Scientist: The target is a Nif11 domain-containing protein from Enterobacterales: MSVPLFEQFYQQGKKDKLAGVSREQAQQQADYFSSPAFLDAIQRESEFAGKTYSQSQNKKWRLLLSQEAAGAYWDGYEGRK

The starting antibody Fv, with each chain (H: and L:) numbered sequentially, is: VH: QVQLQESGPGLVKPSETLSLTCTVSGGSISTRNWTWIRQPPGKGLEWIGYIISGEVSDYNPSLKSRVTISVDTSKSQFSLKLSSVTAADTAVYYCATPHLASETLYLYLDVWGHGTTVTVSS VL: DIQMTQSPSSVSASVGDRVTITCRASQGIDKALAWYQQKPGKAPKLLIYAASTLQSGVPSRFSGSGSGTDFTLTISSLQPEDFATYYCQQLDVDGSTFGQGTKVEIK

The two are predicted to dock like this:
Amino acid sequence: MSVPLFEQFYQQGKKDKLAGVSREQAQQQADYFSSPAFLDAIQRESEFAGKTYSQSQNKKWRLLLSQEAAGAYWDGYEGRK
Amino acid sequence: QVQLQESGPGLVKPSETLSLTCTVSGGSISTRNWTWIRQPPGKGLEWIGYIISGEVSDYNPSLKSRVTISVDTSKSQFSLKLSSVTAADTAVYYCATPHLASETLYLYLDVWGHGTTVTVSS
Amino acid sequence: DIQMTQSPSSVSASVGDRVTITCRASQGIDKALAWYQQKPGKAPKLLIYAASTLQSGVPSRFSGSGSGTDFTLTISSLQPEDFATYYCQQLDVDGSTFGQGTKVEIK
């Protein structure tokens, strides 16, 4: 499955900037991308190629997902490509 | 644009510790993950290891007992330490950024440093 | 440990030729495979990720295919700037392995 997960966060950041969301509020949004609620939802929506992941592998995946989401959001907010 | 530059001593004596730094510019170090790769003269690429989020690392099993990768966010740098070096550790060392592809959720290395040559010789 | 075996070790080819390089994983890796080009004295450059997705800015004459254990990089019409060494890489959250490389050189 191909899911444009990080594009939606880029667009959210861009939208927030245009709406006048402060950097402090933007940081709160970025912090949400490391929350269990967000990560549980994203992992449910994304496809893991039907594989079973160990607890250690899942921790690494969650850190990667969190960073890519926050990075995309900040790129959109800051106007980076 | 994110740019990476390796730095460190070009010559290291056998049994000592090789210590390299990768300096990150044109982007945020805190939202990226970091990888080291090396290439002995005339040979292929060898993955050394990476660090995720500044907290979780994995290393090539053949090097794991001698390798540490760490991050210094205040200096926008990450580092490689390789202990107890021998002539076999002579190589060009590269730093690189792994990324997770949005559409496929697969990892790849998109930005590489220029490489720095390390020679292990007495 | 996953091993990546590339073949051939080298290819002697002319401009305009179709070049095919293969990479075999010692166990299934789904599509967790990337291809890189490296010219002498330079860092590797990403060509393809997720087995078949072309990186931005890479000419369309490069293509990748495969899933599981058998993967192929194809250059449909070799150009002078394509003489280089090519590496496959398996990469997941637990680590990575490169193939030993394939040198493409002028005939």

Colleague: Every structure and binding outcome here is computed, not measured.

Scientist: Does the first candidate, H:Ser102 to Tyr with H:Leu107 to Tyr in CDR-H3, strengthen or weaken the complex?

Colleague: It is predicted to weaken it. H:Ser102 hydrogen-bonds to the backbone of target Leu5 and Phe6, whereas tyrosine only rests against target Leu5 and Ile42. H:Tyr107 also loses most of leucine's contact with target Leu64. Either loss could matter, and the starting design remains the template.

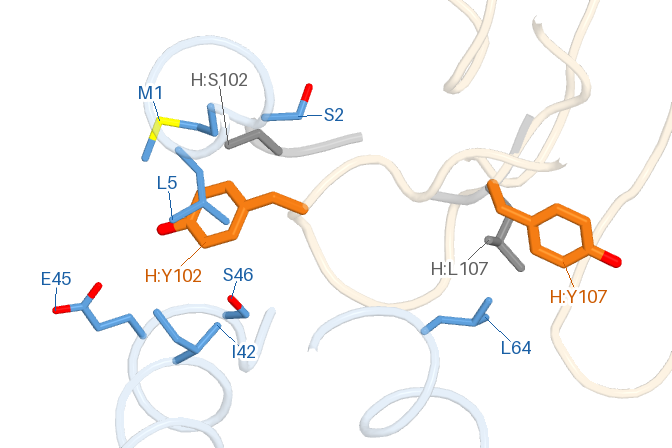
H:Ser102 to Tyr and H:Leu107 to Tyr near target Leu5, Ile42 and Leu64, with old side chains gray, new ones orange and target residues blue. Here and below, any dashes link polar atoms that lie close in one sampled model; only those that persist from model to model count as bonds in the text.

Scientist: What is your verdict on L:Ala32 to Asp in CDR-L1: help, hindrance or neither?

Colleague: Neither, by prediction, so it is set aside. Aspartate forms a salt bridge with target Lys51 where alanine had no stable contact. Perhaps that barely repays the cost of pulling both charges from water.

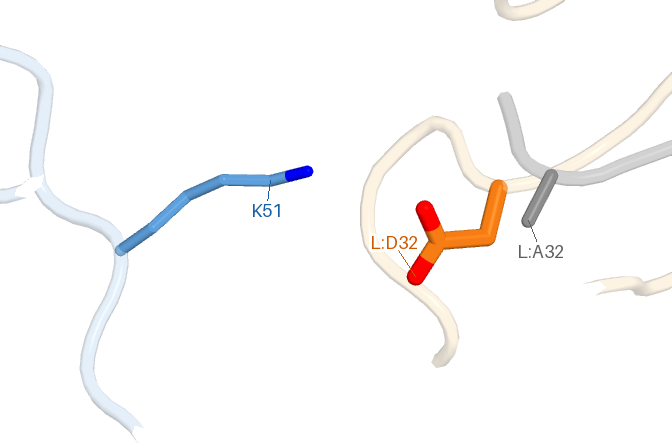
L:Ala32 to Asp beside target Lys51.

Scientist: Is the interaction likely to be reinforced by H:Asn33 to Leu, H:Leu105 to Arg and L:Ile29 to Asn?

Colleague: No, it is predicted to be undermined. In CDR-H3, H:Arg105 trades contact with target Ser46 for a salt bridge to Glu47 and contacts with Tyr53, Asn58 and Trp61. But the pose shifts, and H:Leu33 cannot make asparagine's hydrogen bond to target Gln67. L:Asn29 only grazes the target. No single mutation can be blamed.

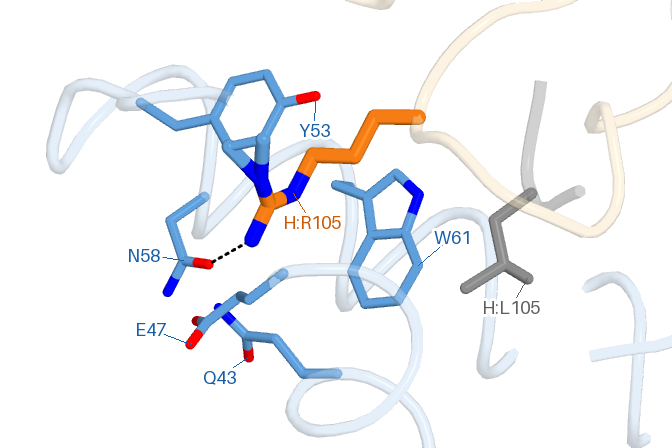
H:Leu105 to Arg among target Glu47, Tyr53, Asn58 and Trp61.

Scientist: Could H:Leu105 to Phe with L:Ala32 to Asp cost the binder some grip?

Colleague: No, the modelled grip tightens, and both enter the template. Where leucine leaned on target Ser46, the broad, flat ring nestles among target Leu5, Phe6, Glu45, Ser46, Ala49, Lys51, Trp61 and Leu65. L:Asp32 again pairs with target Lys51, but it made little difference alone, so filling this largely hydrophobic pocket probably explains the gain.

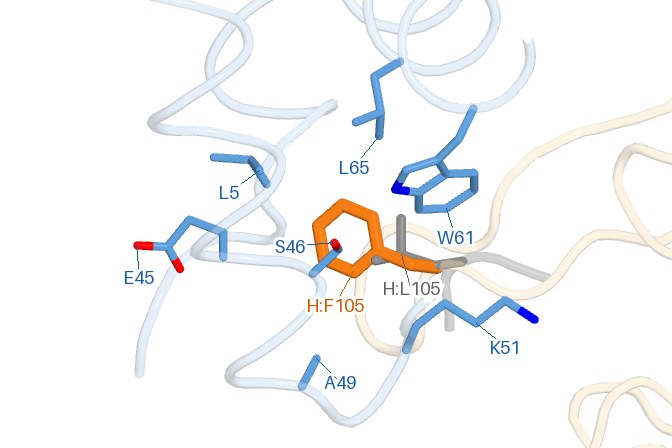
H:Leu105 to Phe among target Leu5, Ser46, Ala49, Trp61 and Leu65.

Scientist: How do H:Gly26 to Pro, H:Ser28 to Pro and H:Phe105 to Ile affect the bound state?

Colleague: The predicted bound state is destabilised. Isoleucine only brushes the pocket that phenylalanine filled, suggesting that hydrophobicity without the right shape is insufficient. The CDR-H1 positions hardly contact the target before or after, though prolines could alter that loop.

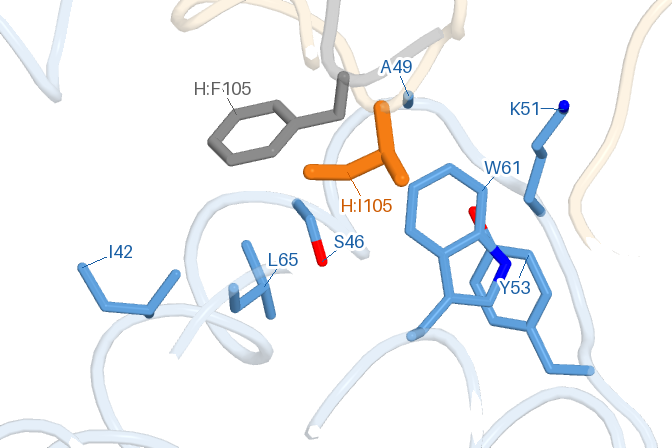
H:Phe105 to Ile near target Lys51, Tyr53 and Trp61.

Scientist: Do H:Pro98 to Leu, H:Thr104 to His and H:Tyr106 to Ala, all in CDR-H3, strengthen or weaken the complex?

Colleague: They strengthen it in the prediction, and all three join the template. The contacts don't readily explain why. H:98 and H:104 remain marginal, and H:Ala106 gives up tyrosine's contact with target Lys51. The loop may settle differently, since H:Ser102 gains packing against target Leu5, and H:Phe105 gains Ile42 while losing Ala49.

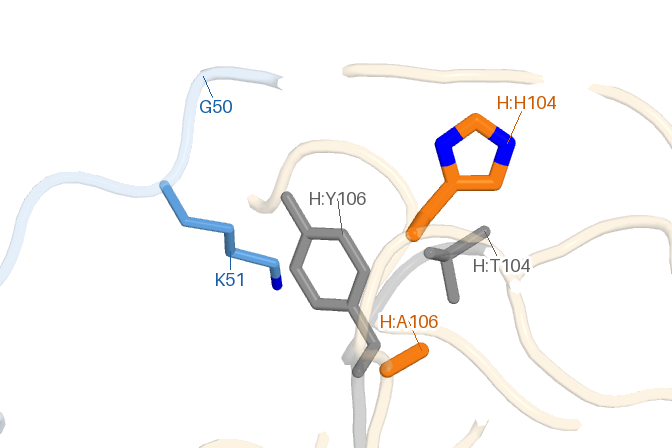
H:Tyr106 to Ala and H:Thr104 to His near target Gly50 and Lys51.

Scientist: And your verdict on H:Ala101 to Gly, in the same loop?

Colleague: Neither help nor hindrance is predicted, so alanine stays. Both residues merely skim target Phe6. H:Ser102 loses its hydrogen bond to target Leu5, but CDR-H1 gains backbone bonds to target Gln67, possibly compensating.

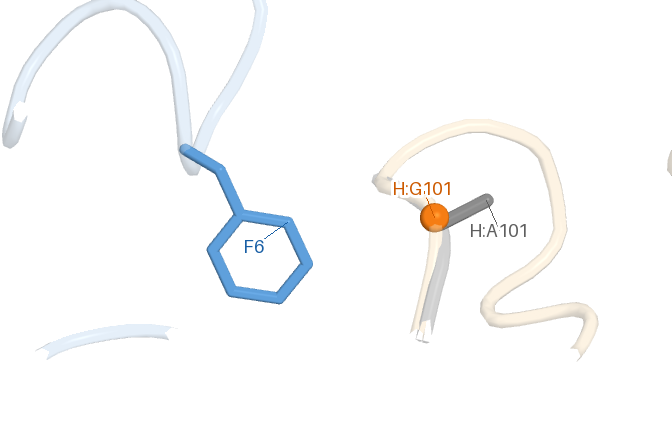
H:Ala101 to Gly beside target Phe6.

Scientist: Are H:Gly54 to Gln, H:His104 to Asp and L:Asp32 to Ala likely to reinforce the interaction?

Colleague: No, predicted binding is left about as is, and the template stands. The salt bridge from L:32 to target Lys51 disappears, while H:Asp104 gains a backbone-mediated hydrogen bond with that lysine. H:54, in CDR-H2, has no lasting contact either way.

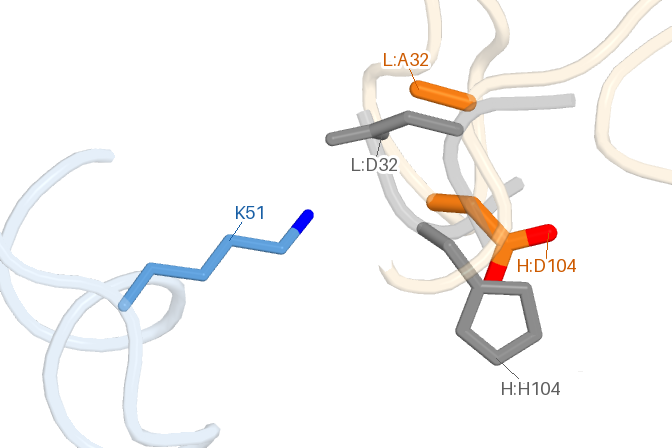
H:His104 to Asp and L:Asp32 to Ala around target Lys51.

Scientist: Could H:Ser102 to Phe cost some grip?

Colleague: Yes, the computed grip loosens. The ring reaches target Leu5, Phe9, Leu65, Glu68 and Ala69, but serine's hydrogen bonds vanish, and H:Leu100 and H:Phe105 lose some packing. Together with the earlier tyrosine, this suggests the position suits a small hydroxyl side chain that can approach the target backbone.

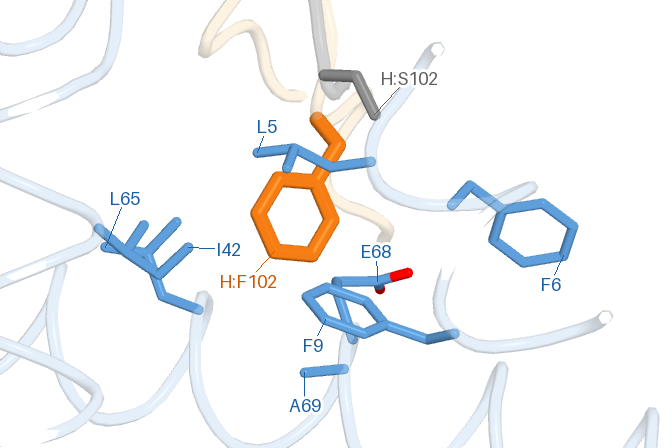
H:Ser102 to Phe among target Leu5, Phe6, Phe9, Leu65 and Glu68.

Scientist: How would you characterise the impact of H:Ala101 to Val?

Colleague: The bound state is destabilised in the model. Valine loses alanine's faint contact with target Phe6, and H:Ser102 shifts its packing from target Pro4 to Phe6. Those small changes explain little. Since glycine alone was tolerated, a branched side chain may strain the loop.

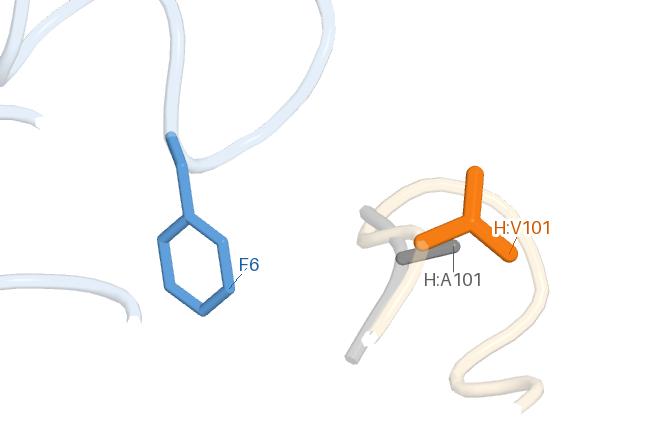
H:Ala101 to Val beside target Phe6.

Scientist: Do H:Ala101 to Pro, H:Glu103 to Asp and L:Asp30 to Asn strengthen or weaken the complex?

Colleague: They are predicted to weaken it greatly. Both heavy-chain positions stay peripheral, and L:Asn30 even gains contact with target Lys51. However, H:Leu100 loses its backbone hydrogen bond to target Glu68, and H:Ser102 its bond to target Leu5. Proline may distort the loop between them, though its effect isn't isolated.

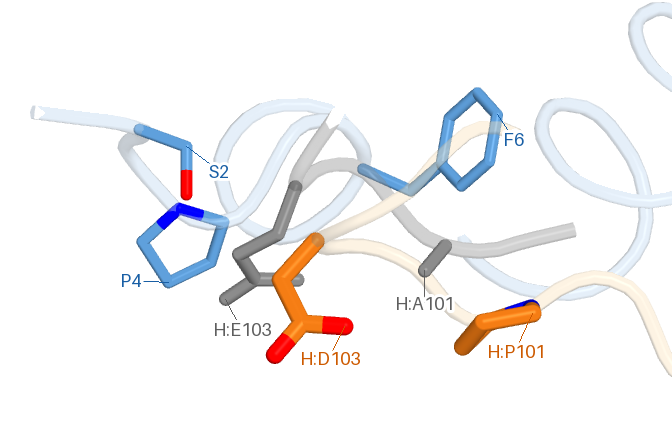
H:Glu103 to Asp and H:Ala101 to Pro near target Ser2, Pro4 and Phe6.

Scientist: Are H:Ser53 to Tyr, H:Leu100 to Arg and H:Ala101 to Gly a help, a hindrance or neither?

Colleague: A large predicted hindrance. H:Arg100 forms a salt bridge with target Glu68 but loses leucine's backbone bond there, and brings a charge among hydrophobic target Phe6, Leu64 and Leu65. In CDR-H2, H:Tyr53 swaps a hydrogen bond to target Gln67 for packing. H:Ser102 also loses its bonds to the target backbone. Glycine alone was neutral, which casts suspicion on the other two or the combination.

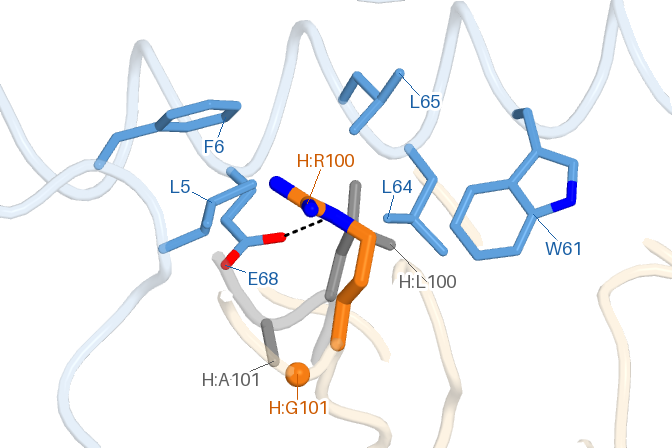
H:Leu100 to Arg and H:Ala101 to Gly near target Phe6, Leu64, Leu65 and Glu68.

Scientist: Is the interaction likely to be reinforced by H:His104 to Ser with L:Asp32 to Ala?

Colleague: No, it is expected to stay about the same, so neither is kept. Both positions let go of target Lys51, while H:Arg32 gains a salt bridge to target Glu68. Again, pairing with that lysine looks dispensable.

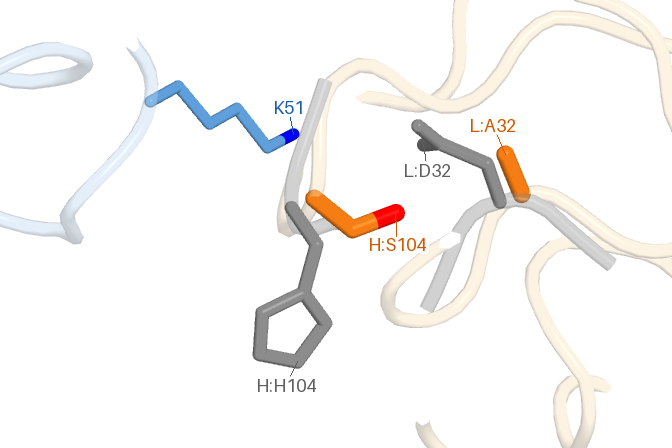
H:His104 to Ser and L:Asp32 to Ala around target Lys51.

Scientist: Could H:Leu100 to Phe, H:Phe105 to Trp and L:Asp94 to Gln cost some grip?

Colleague: Yes, the predicted grip loosens. H:Phe100 loses contact with target Phe6 and the backbone bond to Glu68. H:Trp105 hydrogen-bonds to target Tyr53 but leaves Leu5 and Ile42. L:Gln94 forfeits aspartate's salt bridge to target Lys60 and hydrogen bond to Gln57. The larger rings may fit poorly, but the effects can't be separated.

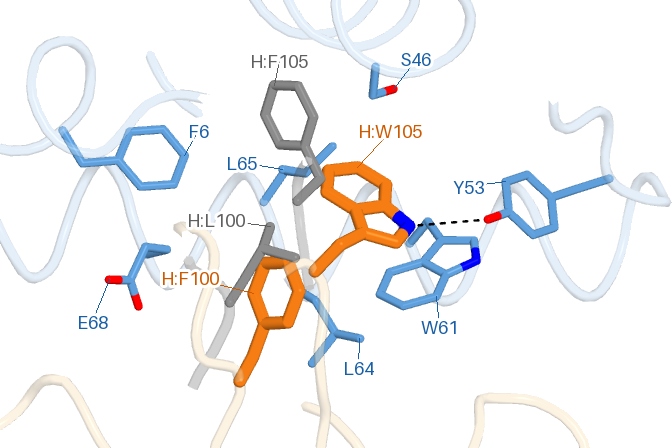
H:Phe105 to Trp and H:Leu100 to Phe near target Phe6, Tyr53, Trp61 and Glu68.

Scientist: What does L:Asp94 to Tyr, in CDR-L3, do to the bound state?

Colleague: It is predicted to stabilise it, and this becomes the template. Tyrosine surrenders the same polar bonds but lies against target Tyr53 and Gln57. Aromatic packing plausibly outweighs the lost bonds, especially as H:Asp58 still pairs with target Lys60. New CDR-H1 contacts with target Gln67, Glu68 and Trp74 may contribute.

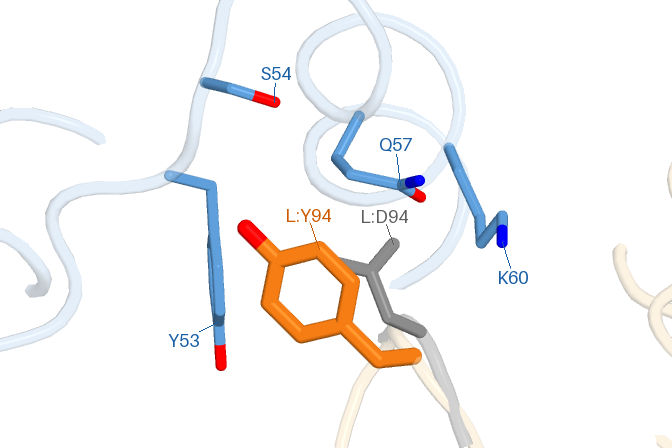
L:Asp94 to Tyr near target Tyr53, Gln57 and Lys60.

Scientist: Which design is best overall?

Colleague: That one, carrying H:Leu98, H:His104, H:Phe105, H:Ala106, L:Asp32 and L:Tyr94. It has a confidently modelled interface and is predicted to bind far better than the start: VH: QVQLQESGPGLVKPSETLSLTCTVSGGSISTRNWTWIRQPPGKGLEWIGYIISGEVSDYNPSLKSRVTISVDTSKSQFSLKLSSVTAADTAVYYCATLHLASEHFALYLDVWGHGTTVTVSS VL: DIQMTQSPSSVSASVGDRVTITCRASQGIDKDLAWYQQKPGKAPKLLIYAASTLQSGVPSRFSGSGSGTDFTLTISSLQPEDFATYYCQQLDVYGSTFGQGTKVEIK

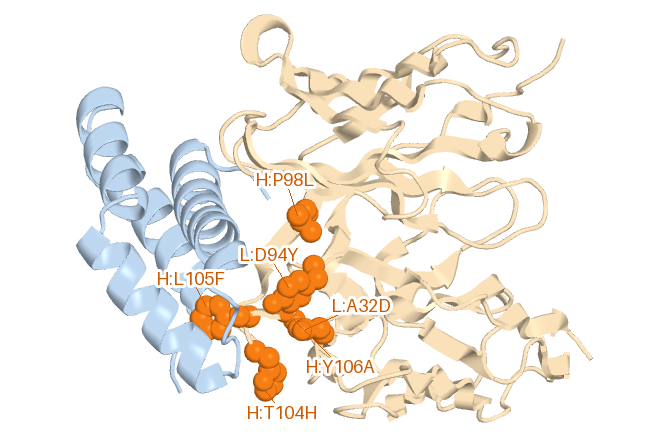
The final complex, with the target pale blue, the binder pale orange and side chains that differ from the start as orange spheres.

Scientist: So what does this target want from a binder?

Colleague: The predictions favor phenylalanine at H:105, filling the pocket around target Leu5, Phe6, Trp61 and Leu65, and tyrosine at L:94 against target Tyr53. They favor keeping H:Ser102 for bonding to the target backbone, H:Leu100 for hydrophobic packing and its backbone bond to target Glu68, and a small residue at H:101. H:Ile52, H:Val56 and L:Val93 provide further packing around target Lys60, though they were never varied.

They disfavor aromatics at H:102, valine and probably proline at H:101, and, less certainly, other replacements at H:100 or H:105. Added salt bridges offer little by themselves; close packing that preserves the CDR-H3 hydrogen bonds appears to matter more.